# Substitutions at a nanobody interface with a Kangiella AMP-binding enzyme family protein

A site built mostly from loops poses a mixed chemical problem: a binder has to cover nonpolar side chains while finding partners for the polar groups it removes from water. The site considered here intersperses phenylalanines and aliphatic residues with histidines and glutamines. It belongs to an AMP-binding enzyme family protein from Kangiella, and the sequence used may be a single domain of that protein. The binder is a 117-residue nanobody (VHH). All structures and binding outcomes are computed predictions, with none measured.

Target sequence: MNFPEIISQNVNDHQLELELLINPELDAFAGHFDQFPIIPGVVQISWALHFFSSLLANQSEASSTRQVSSIKTLKFQHVITPNSRVKLDLSFDDSKQMLAFRFYNSQHQYSSGKILLTHDESQS

Starting nanobody: EVQLVESGGGLVQPGRSLTLSCAASGFTFSNYMRGWYRQAPGKQRELVAAINDGSTGYADSVKGRFTISRDNAKNSIYLQMNSLRPEDTALYYCAAIDRLFFRASYWGQGTQVTVSS

Structure prediction before any mutation:
């Protein structure tokens, strides 16, 4: 299991709000910290990109391919643990090609950041 | 300059208690967790306990016996070790753990804990 279960979703132009269940069977919990299961920051970023591509980008620009250029204002405040219910807000600024993400719930801010995306250029 | 300084190690008898302290300087907690690792002779360094603003975690071998805590005013973390056993003998390190890759980026020099019968 590579991705959390979507409990609910709300999609608007350039914005997506998800409620996610962090199943304990997620692959992200395997590895060196089996006894202290948390979701690493790189996995959180990969989830934000996955849901952007599958649920939000198809709303605004179908079949476009994007690559990560840089990540800015990256913060990790609280760990995401098994069986957590976590909201994910995505907001895409089409003029800047910038994806803002925030993982949170009513009790915690887990993480946030801004991902600068570029359209897939010719392969070099 | 980031510095982590452990204290409180020593020689204790099995069943006794010990409190480790780790003071940090030149450091803010943004993007880092704080934790305790240990390295027993002939073994790899292992994570024992970790803490951030809203979460704690423990290795199975120490759950119920060890407690990690934090004092933000002193920029310090602590490890309360109860019901110590000979297998808890190790060099104990304070660490700052990178939340992006979930690995230790900064280490203290270590404090020795010896539990002998």
């Amino acid at each position: 299991m590579n991705f959390p279960e979507i409990i609910s979703q709300n999609v608007n132009d350039h914005q997506l709000e998800l409620e996610l269940l962090i199943n304990p069977e997620l692959d992200a919990f395997a590895g060196h910290f089996d006894q202290f299961p948390i979701i690493p920051g790189v996995v959180q970023i990969s989830w934000a990109l996955h849901f952007f591509s599958s649920l939000l980008a198809n709303q605004s620009e179908a079949s476009s391919t994007r690559q990560v250029s840089s990540i800015k204002t990256l913060k990790f405040q609280h760990v995401i643990t098994p069986n957590s219910r976590v909201k994910l807000d995505l907001s895409f600024d089409d003029s800047k090609q910038m994806l803002a993400f925030r993982f949170y719930n009513s009790q915690h801010q887990y993480s946030s950041g801004k991902i600068l995306l570029t359209h897939d250029e010719s392969q070099s | 300059e980031v510095q982590l300084v452990e204290s409180g190690g020593g020689l204790v008898q099995p069943g006794r208690s010990l409190t480790l302290s780790c003071a940090a300087s030149g450091f803010t907690f943004s993007n880092y967790m704080r934790g305790w690792y240990r390295q027993a002779p002939g073994k790899q360094r292992e994570l024992v306990a970790a803490i951030n603003d809203g979460s704690t975690g423990y290795a199975d071998s120490v759950k119920g016996r060890f407690t990690i805590s934090r004092d933000n005013a002193k920029n310090s973390i602590y490890l309360q070790m109860n019901s110590l056993r000979p297998e808890d003998t190790a060099l104990y390190y304070c660490a700052a753990i990178d939340r992006l890759f979930f690995r230790a980026s900064y280490w203290g020099q270590g404090t020795q804990v010896t539990v002998s019968s």

Numbering runs sequentially along each chain and follows no antibody scheme. In the starting complex, the binder's CDR3 forms backbone hydrogen bonds with target Gly41 and Val42 and lies against target Phe33, Ile38 and Phe76. Binder Met33, Leu47 and Ala50 gather around target Phe36. Each trial is compared with the template, the best design up to that point.

## Trial 1: A59Y

A59Y leaves predicted binding essentially unchanged. Ala59 in CDR2 only grazes target Gln35, whereas the larger tyrosine packs against it. Covering this polar loop residue appears to add little, and the starting design remains the template.

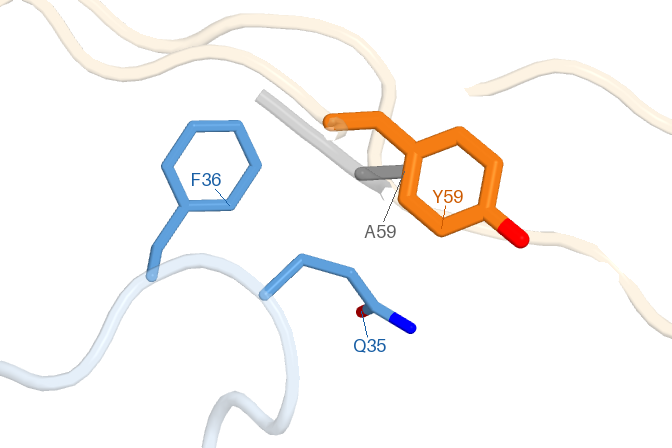
A59Y beside target Gln35 and Phe36, with the old side chain in gray, the new one in orange and target residues in blue. These views use one predicted model apiece and draw its polar contacts as dashes; the text follows the consensus of the predictions, so the two can differ.

## Trial 2: S55T/F101L/F102H

With S55T/F101L/F102H, predicted binding is greatly improved. In CDR2, Ser55 scarcely reaches target Val79. Threonine keeps the hydroxyl and adds a methyl group, and it packs against target Phe36 and Val79 while hydrogen bonding to His78.

In CDR3, His102 retains the phenylalanine's contacts with target Phe33 and Ile38, adds packing against His32 and Pro40, and forms a hydrogen bond with His32. Position 101 loosens its hold: Phe101 rests on target Val42, but Leu101 merely brushes Val42 and His32.

Thr55 and His102 each combine packing with a polar interaction, which plausibly suits this mixed surface, although the contributions cannot be separated. All three substitutions enter the new template.

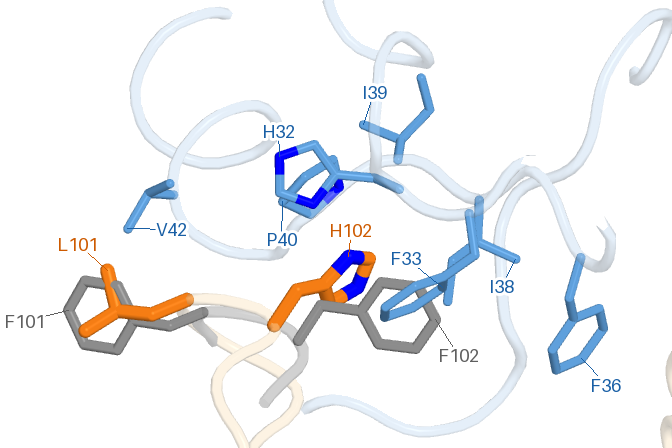
F102H and F101L among target His32, Phe33, Ile38, Pro40 and Val42.

## Trial 3: N52I

The N52I variant is predicted to bind worse. Asn52 in CDR2 hydrogen bonds to the backbone of target Gln77 and packs against Val79. Isoleucine keeps the Val79 contact and reaches target Phe36, but its side chain cannot form a hydrogen bond. The added nonpolar contact apparently does not make up for the lost amide, so Asn52 stays.

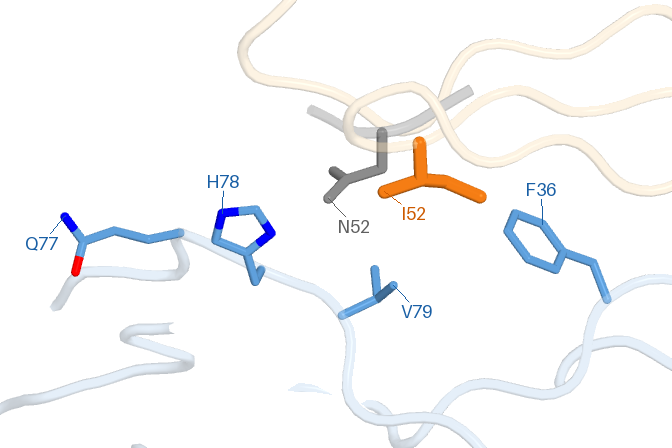
N52I with target Phe36, Gln77, His78 and Val79.

## Trial 4: A50G/G57R/L100W

A50G/G57R/L100W is computed to be highly unfavorable. In the template's CDR2, Ala50 rests against target Phe36, and Gly57 lightly contacts Gln35 and Phe36. Leu100 in CDR3 packs against target Gly41, Val42 and Phe76 while its backbone hydrogen bonds to those of Gly41 and Val42.

The variant cannot be placed reliably on the target, so its contacts are unknown. Crowding by arginine or tryptophan is a possible cause, as is loss of the alanine methyl group. The template is retained.

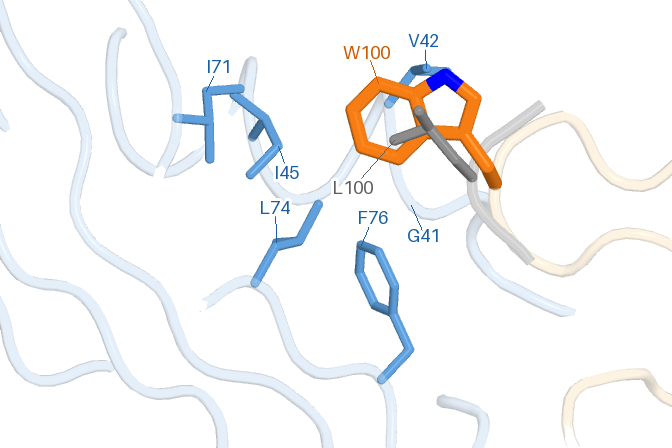
L100W with target Gly41, Val42, Ile45, Ile71, Leu74 and Phe76.

## Trial 5: M33N/T56Y/A59N

M33N/T56Y/A59N is expected to give a much weaker binder. In the template, Met33 in CDR1 lies against target Phe33, Phe36 and Ile38, whereas the shorter, polar asparagine only skims Ile38 and Val79. In CDR2, Tyr56 makes as little contact with target Phe36 as Thr56 does, and Asn59 has no persistent partner.

Hydrogen bonds also disappear elsewhere, from binder Asn52, Thr55 and His102 to target Gln77, His78 and His32, respectively. Withdrawing methionine from a hydrophobic cluster may unsettle the wider interface, but the other substitutions could contribute. None is kept.

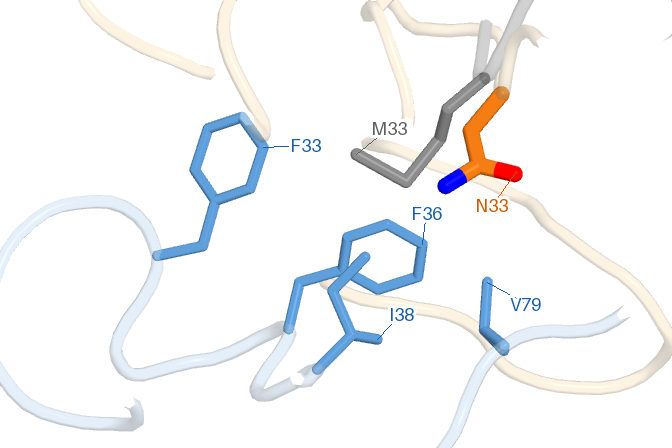
M33N with target Phe33, Phe36, Ile38 and Val79.

## Trial 6: G57P/L100I/L101H

Predicted binding is reduced by G57P/L100I/L101H. Pro57 and His101 turn marginal contacts into packing against target Phe36 and Val42, respectively. Ile100 preserves the backbone hydrogen bonds and the packing against target Val42 and Phe76, while trading packing on Gly41 for Leu74.

The backbone of binder Asp60 gains a hydrogen bond to target Gln35. However, binder Met33 loses its packing against target Phe36 and Ile38, and binder Ala50 also loses Phe36. The new contacts may come at the expense of better ones, and the template stands.

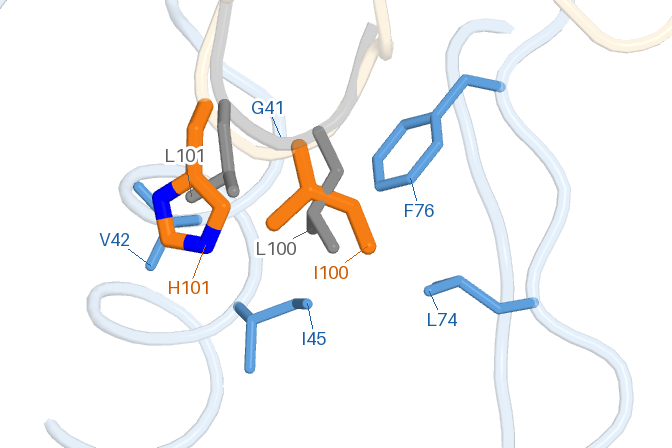
L100I and L101H near target Gly41, Val42, Ile45, Leu74 and Phe76.

## Trial 7: G57P

G57P alone makes the nanobody less likely to bind, by the model. Proline again packs against target Phe36, which glycine hardly contacts. Binder Leu47 in the framework gains packing on that ring, but binder Met33 and Thr55 lose theirs.

Proline seems to rearrange the contacts around Phe36, perhaps by restricting the CDR2 backbone. It could account for the preceding result, though that does not establish L100I or L101H as harmless. Gly57 is kept.

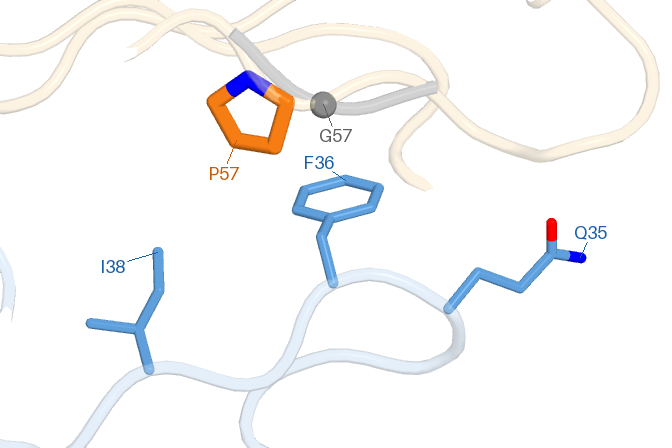
G57P beside target Gln35, Phe36 and Ile38.

## Trial 8: G57S

The G57S variant is predicted to bind far worse and is set aside. Gly57 has only glancing contact with target Gln35 and Phe36, and the serine variant yields no dependable bound structure, so contacts do not explain the loss. The loop may need a backbone shape that glycine adopts most easily. Bulk alone is an unlikely explanation, since the larger proline costs less.

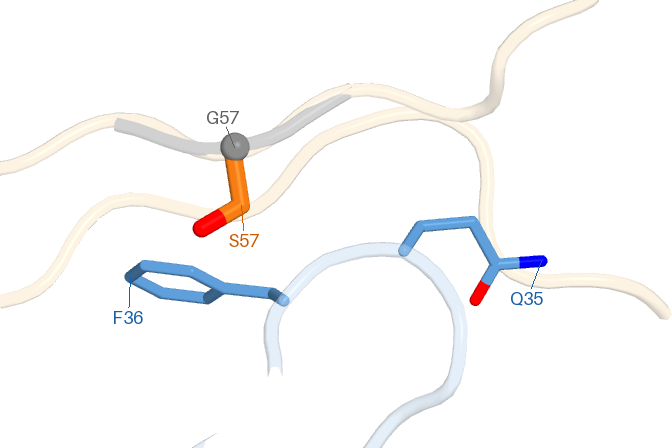
G57S, with the variant laid onto the template's pose, near target Gln35 and Phe36.

## Trial 9: T56G

T56G is computed to be favorable. Neither residue makes much direct contact: Thr56 grazes target Phe36, and Gly56 grazes target His78. The binder as a whole, however, shifts on the target.

Binder Leu47 gains packing against target Phe36 as binder Met33 loses it. Binder Asn52 gives up its hydrogen bond to the target Gln77 backbone and its packing on Val79, settling against Phe76 and Gln77 instead. A reasonable inference is that glycine frees CDR2 to seat differently. This variant becomes the template.

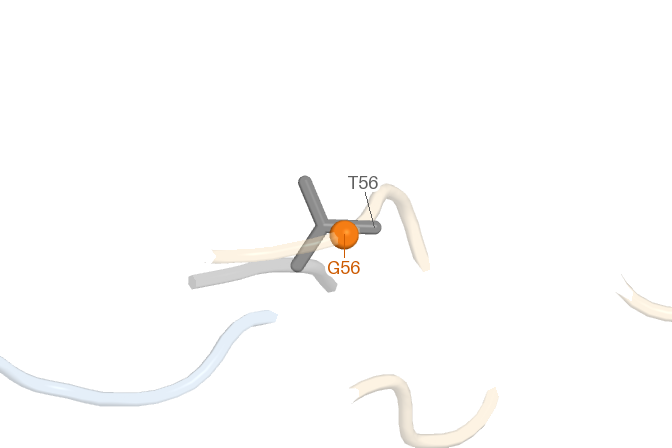
T56G, with the old binder laid onto the new pose and no target residue close enough to be drawn.

## Trial 10: R99G

R99G sharply reduces predicted binding. Arg99 in CDR3 forms a backbone-to-backbone hydrogen bond with target Gly41 and packs against Phe76. Glycine preserves the hydrogen bond but loses the packing. This suggests that the long arginine side chain matters as cover for the aromatic ring, although glycine may also make CDR3 too flexible. Arg99 remains.

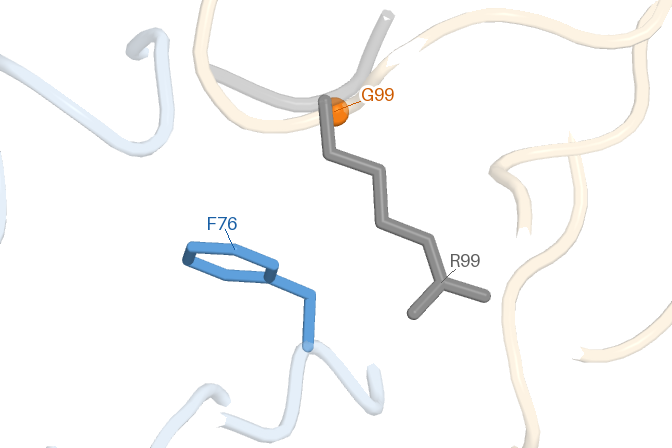
R99G beside target Phe76.

## Trial 11: L100P

By the model, the L100P variant is much less likely to bind. Leu100 engages the target through both its backbone, at Gly41 and Val42, and its packing, which extends to Phe76. No trustworthy complex emerges for the variant. Proline lacks a backbone NH, constrains the loop and has less reach than leucine, so it could disrupt either kind of interaction. The template keeps leucine.

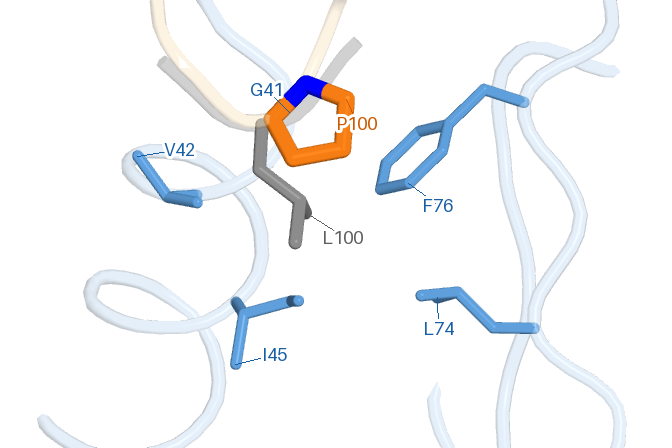
L100P with target Gly41, Val42, Ile45, Leu74 and Phe76.

## Trial 12: Y58W/L100K/L101F

A far weaker binder is expected from Y58W/L100K/L101F. In the template, Tyr58 in CDR2 sits at the fringe of target Phe36, Leu100 lies against target Gly41, Val42 and Phe76, and Leu101 now packs against Val42.

The variant's placement is too uncertain to assign contacts. A charged lysine in the nonpolar surroundings of position 100 is a plausible cause, but it is not tested alone. The substitutions are not carried forward.

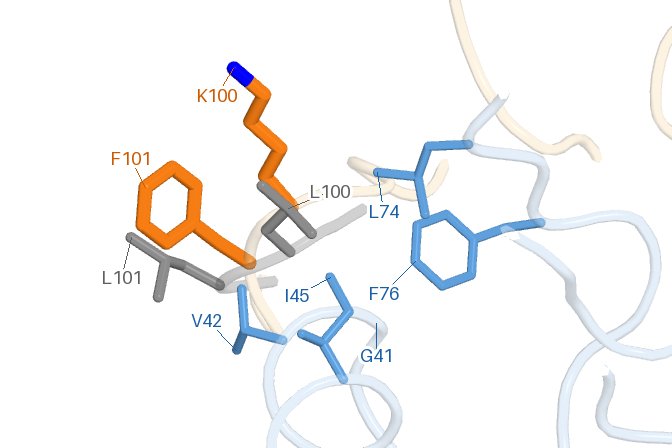
L100K and L101F near target Gly41, Val42, Ile45, Leu74 and Phe76.

## Trial 13: N52T

N52T is computed to be strongly unfavorable. Asn52 packs against target Phe76 and Gln77, while threonine manages only faint contact with Val79. Its CDR2 neighbors also let go: Asp53 loses its backbone hydrogen bond with target Phe76, and Thr55 loses its backbone and side-chain hydrogen bonds to target His78.

Asparagine appears to hold this stretch of CDR2 against the target loop and is retained. Threonine and isoleucine both branch close to the backbone, a shape that may fit poorly here.

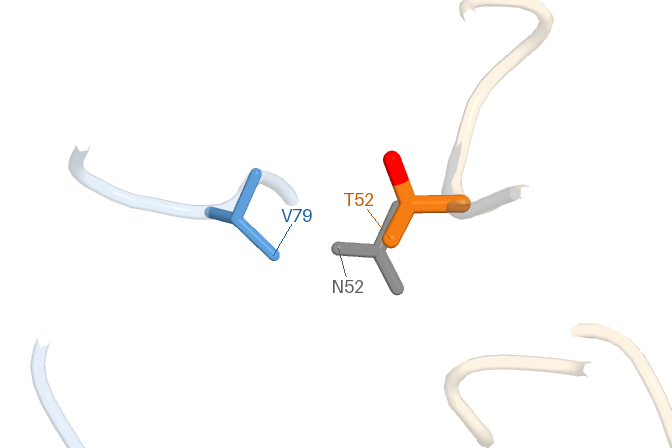
N52T near target Val79, with the old binder laid onto the new pose.

## Trial 14: N52G/G56D/R99K

With N52G/G56D/R99K, predicted binding is greatly reduced. Gly52 loses the asparagine's packing against target Phe76 and Gln77, and Asp56 loses the glycine's light contact with target His78. The backbone hydrogen bonds from binder Asp53 and Thr55 to target Phe76 and His78 vanish, as does the packing of binder Ala59 against target Phe36.

Lys99 keeps the arginine's contacts and adds a hydrogen bond to the target Phe76 backbone. The losses therefore point toward the CDR2 substitutions, without isolating either. The template is unchanged.

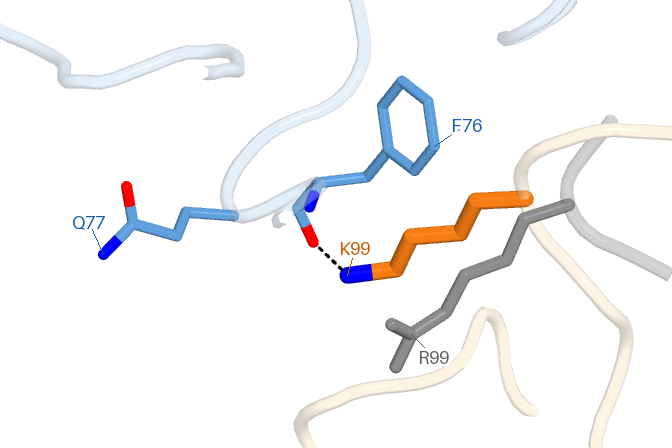
R99K beside target Phe76 and Gln77.

## Trial 15: N52Q/G57L/R99H

The N52Q/G57L/R99H variant is predicted to bind worse. Gln52 hydrogen bonds to the backbone of target Phe76 instead of packing against that residue, and it lies along Gln77, His78 and Val79. Leu57 packs against target Phe36 and Val79, which glycine only skims, and His99 maintains the arginine's contacts.

Binder Thr55 and Ala59 gain packing on target His78 and Gln35, respectively. Yet Thr55 loses its hydrogen bonds to His78, and binder Asp53 loses its backbone bond to target Phe76. Added packing seems a poor exchange for these polar links, and the variant is not adopted.

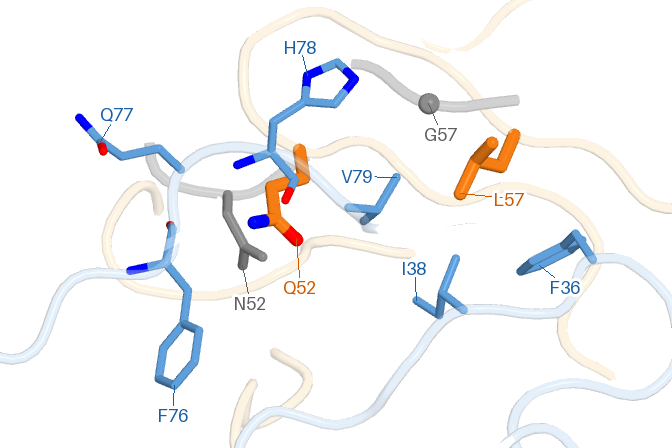
N52Q and G57L among target Phe36, Ile38, Phe76, Gln77, His78 and Val79.

## Trial 16: H102D

H102D is expected to make a much weaker binder. Like histidine, aspartate hydrogen bonds to target His32 and packs against His32, Phe33 and Pro40. It no longer packs against target Ile38, however, and binder Leu101 loses its packing on target Val42. The hydrogen bond alone appears insufficient, probably because a small carboxylate covers less surface than a ring and is costly to bury among nonpolar residues. His102 is kept.

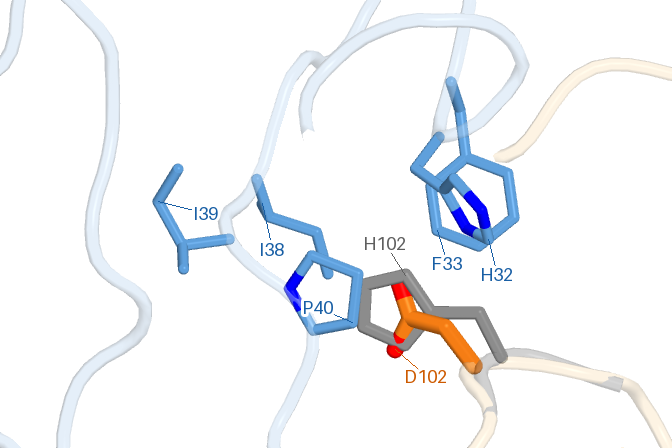
H102D with target His32, Phe33, Ile38, Ile39 and Pro40.

## Final design: S55T/T56G/F101L/F102H

The best design in the series combines the substitutions of trials 2 and 9. It is predicted to bind far better than the starting nanobody, with moderate confidence in the modelled interface.

Final sequence: EVQLVESGGGLVQPGRSLTLSCAASGFTFSNYMRGWYRQAPGKQRELVAAINDGTGGYADSVKGRFTISRDNAKNSIYLQMNSLRPEDTALYYCAAIDRLLHRASYWGQGTQVTVSS

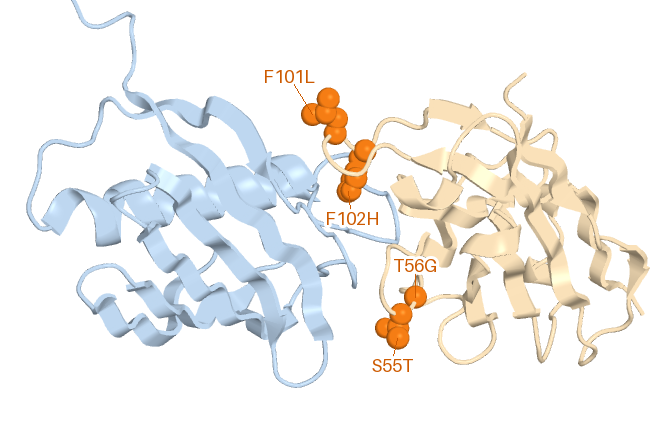
The whole final complex, with the target in pale blue, the binder in pale orange and side chains that differ from the start as orange spheres.

## What the predictions favor at this site

In CDR3, the predictions favor a backbone that hydrogen bonds to target Gly41 and Val42, supported by side chains that cover the nearby nonpolar surface. Binder Arg99 and Leu100 cover target Phe76, and Leu100 and Leu101 cover target Val42. Position 99 appears to need a substantial side chain; lysine and histidine keep its contacts but occur only in unfavorable combinations. No replacement of Leu100 is favored, though only proline is tested alone. At position 102, histidine offers a ring for target Phe33, Ile38 and Pro40 together with a hydrogen bond to His32.

In CDR2, the favored arrangement has Asn52 against target Phe76 and Gln77, the Asp53 backbone bonded to target Phe76, and Thr55 bonded to target His78. Glycine is preferred at positions 56 and 57, probably for the loop shape it allows. Nonpolar binder residues complete the interface, with Met33 against target Phe33 and Ile38, Leu47 against target Phe33 and Phe36, and Ala50 and Ala59 against target Phe36.

The predictions argue against isoleucine or threonine at binder position 52, serine or proline at 57, glycine at 99, proline at 100 and aspartate at 102. More broadly, they disfavor extra packing that comes at the cost of the hydrogen bonds from binder Asp53 and Thr55 to the target loop.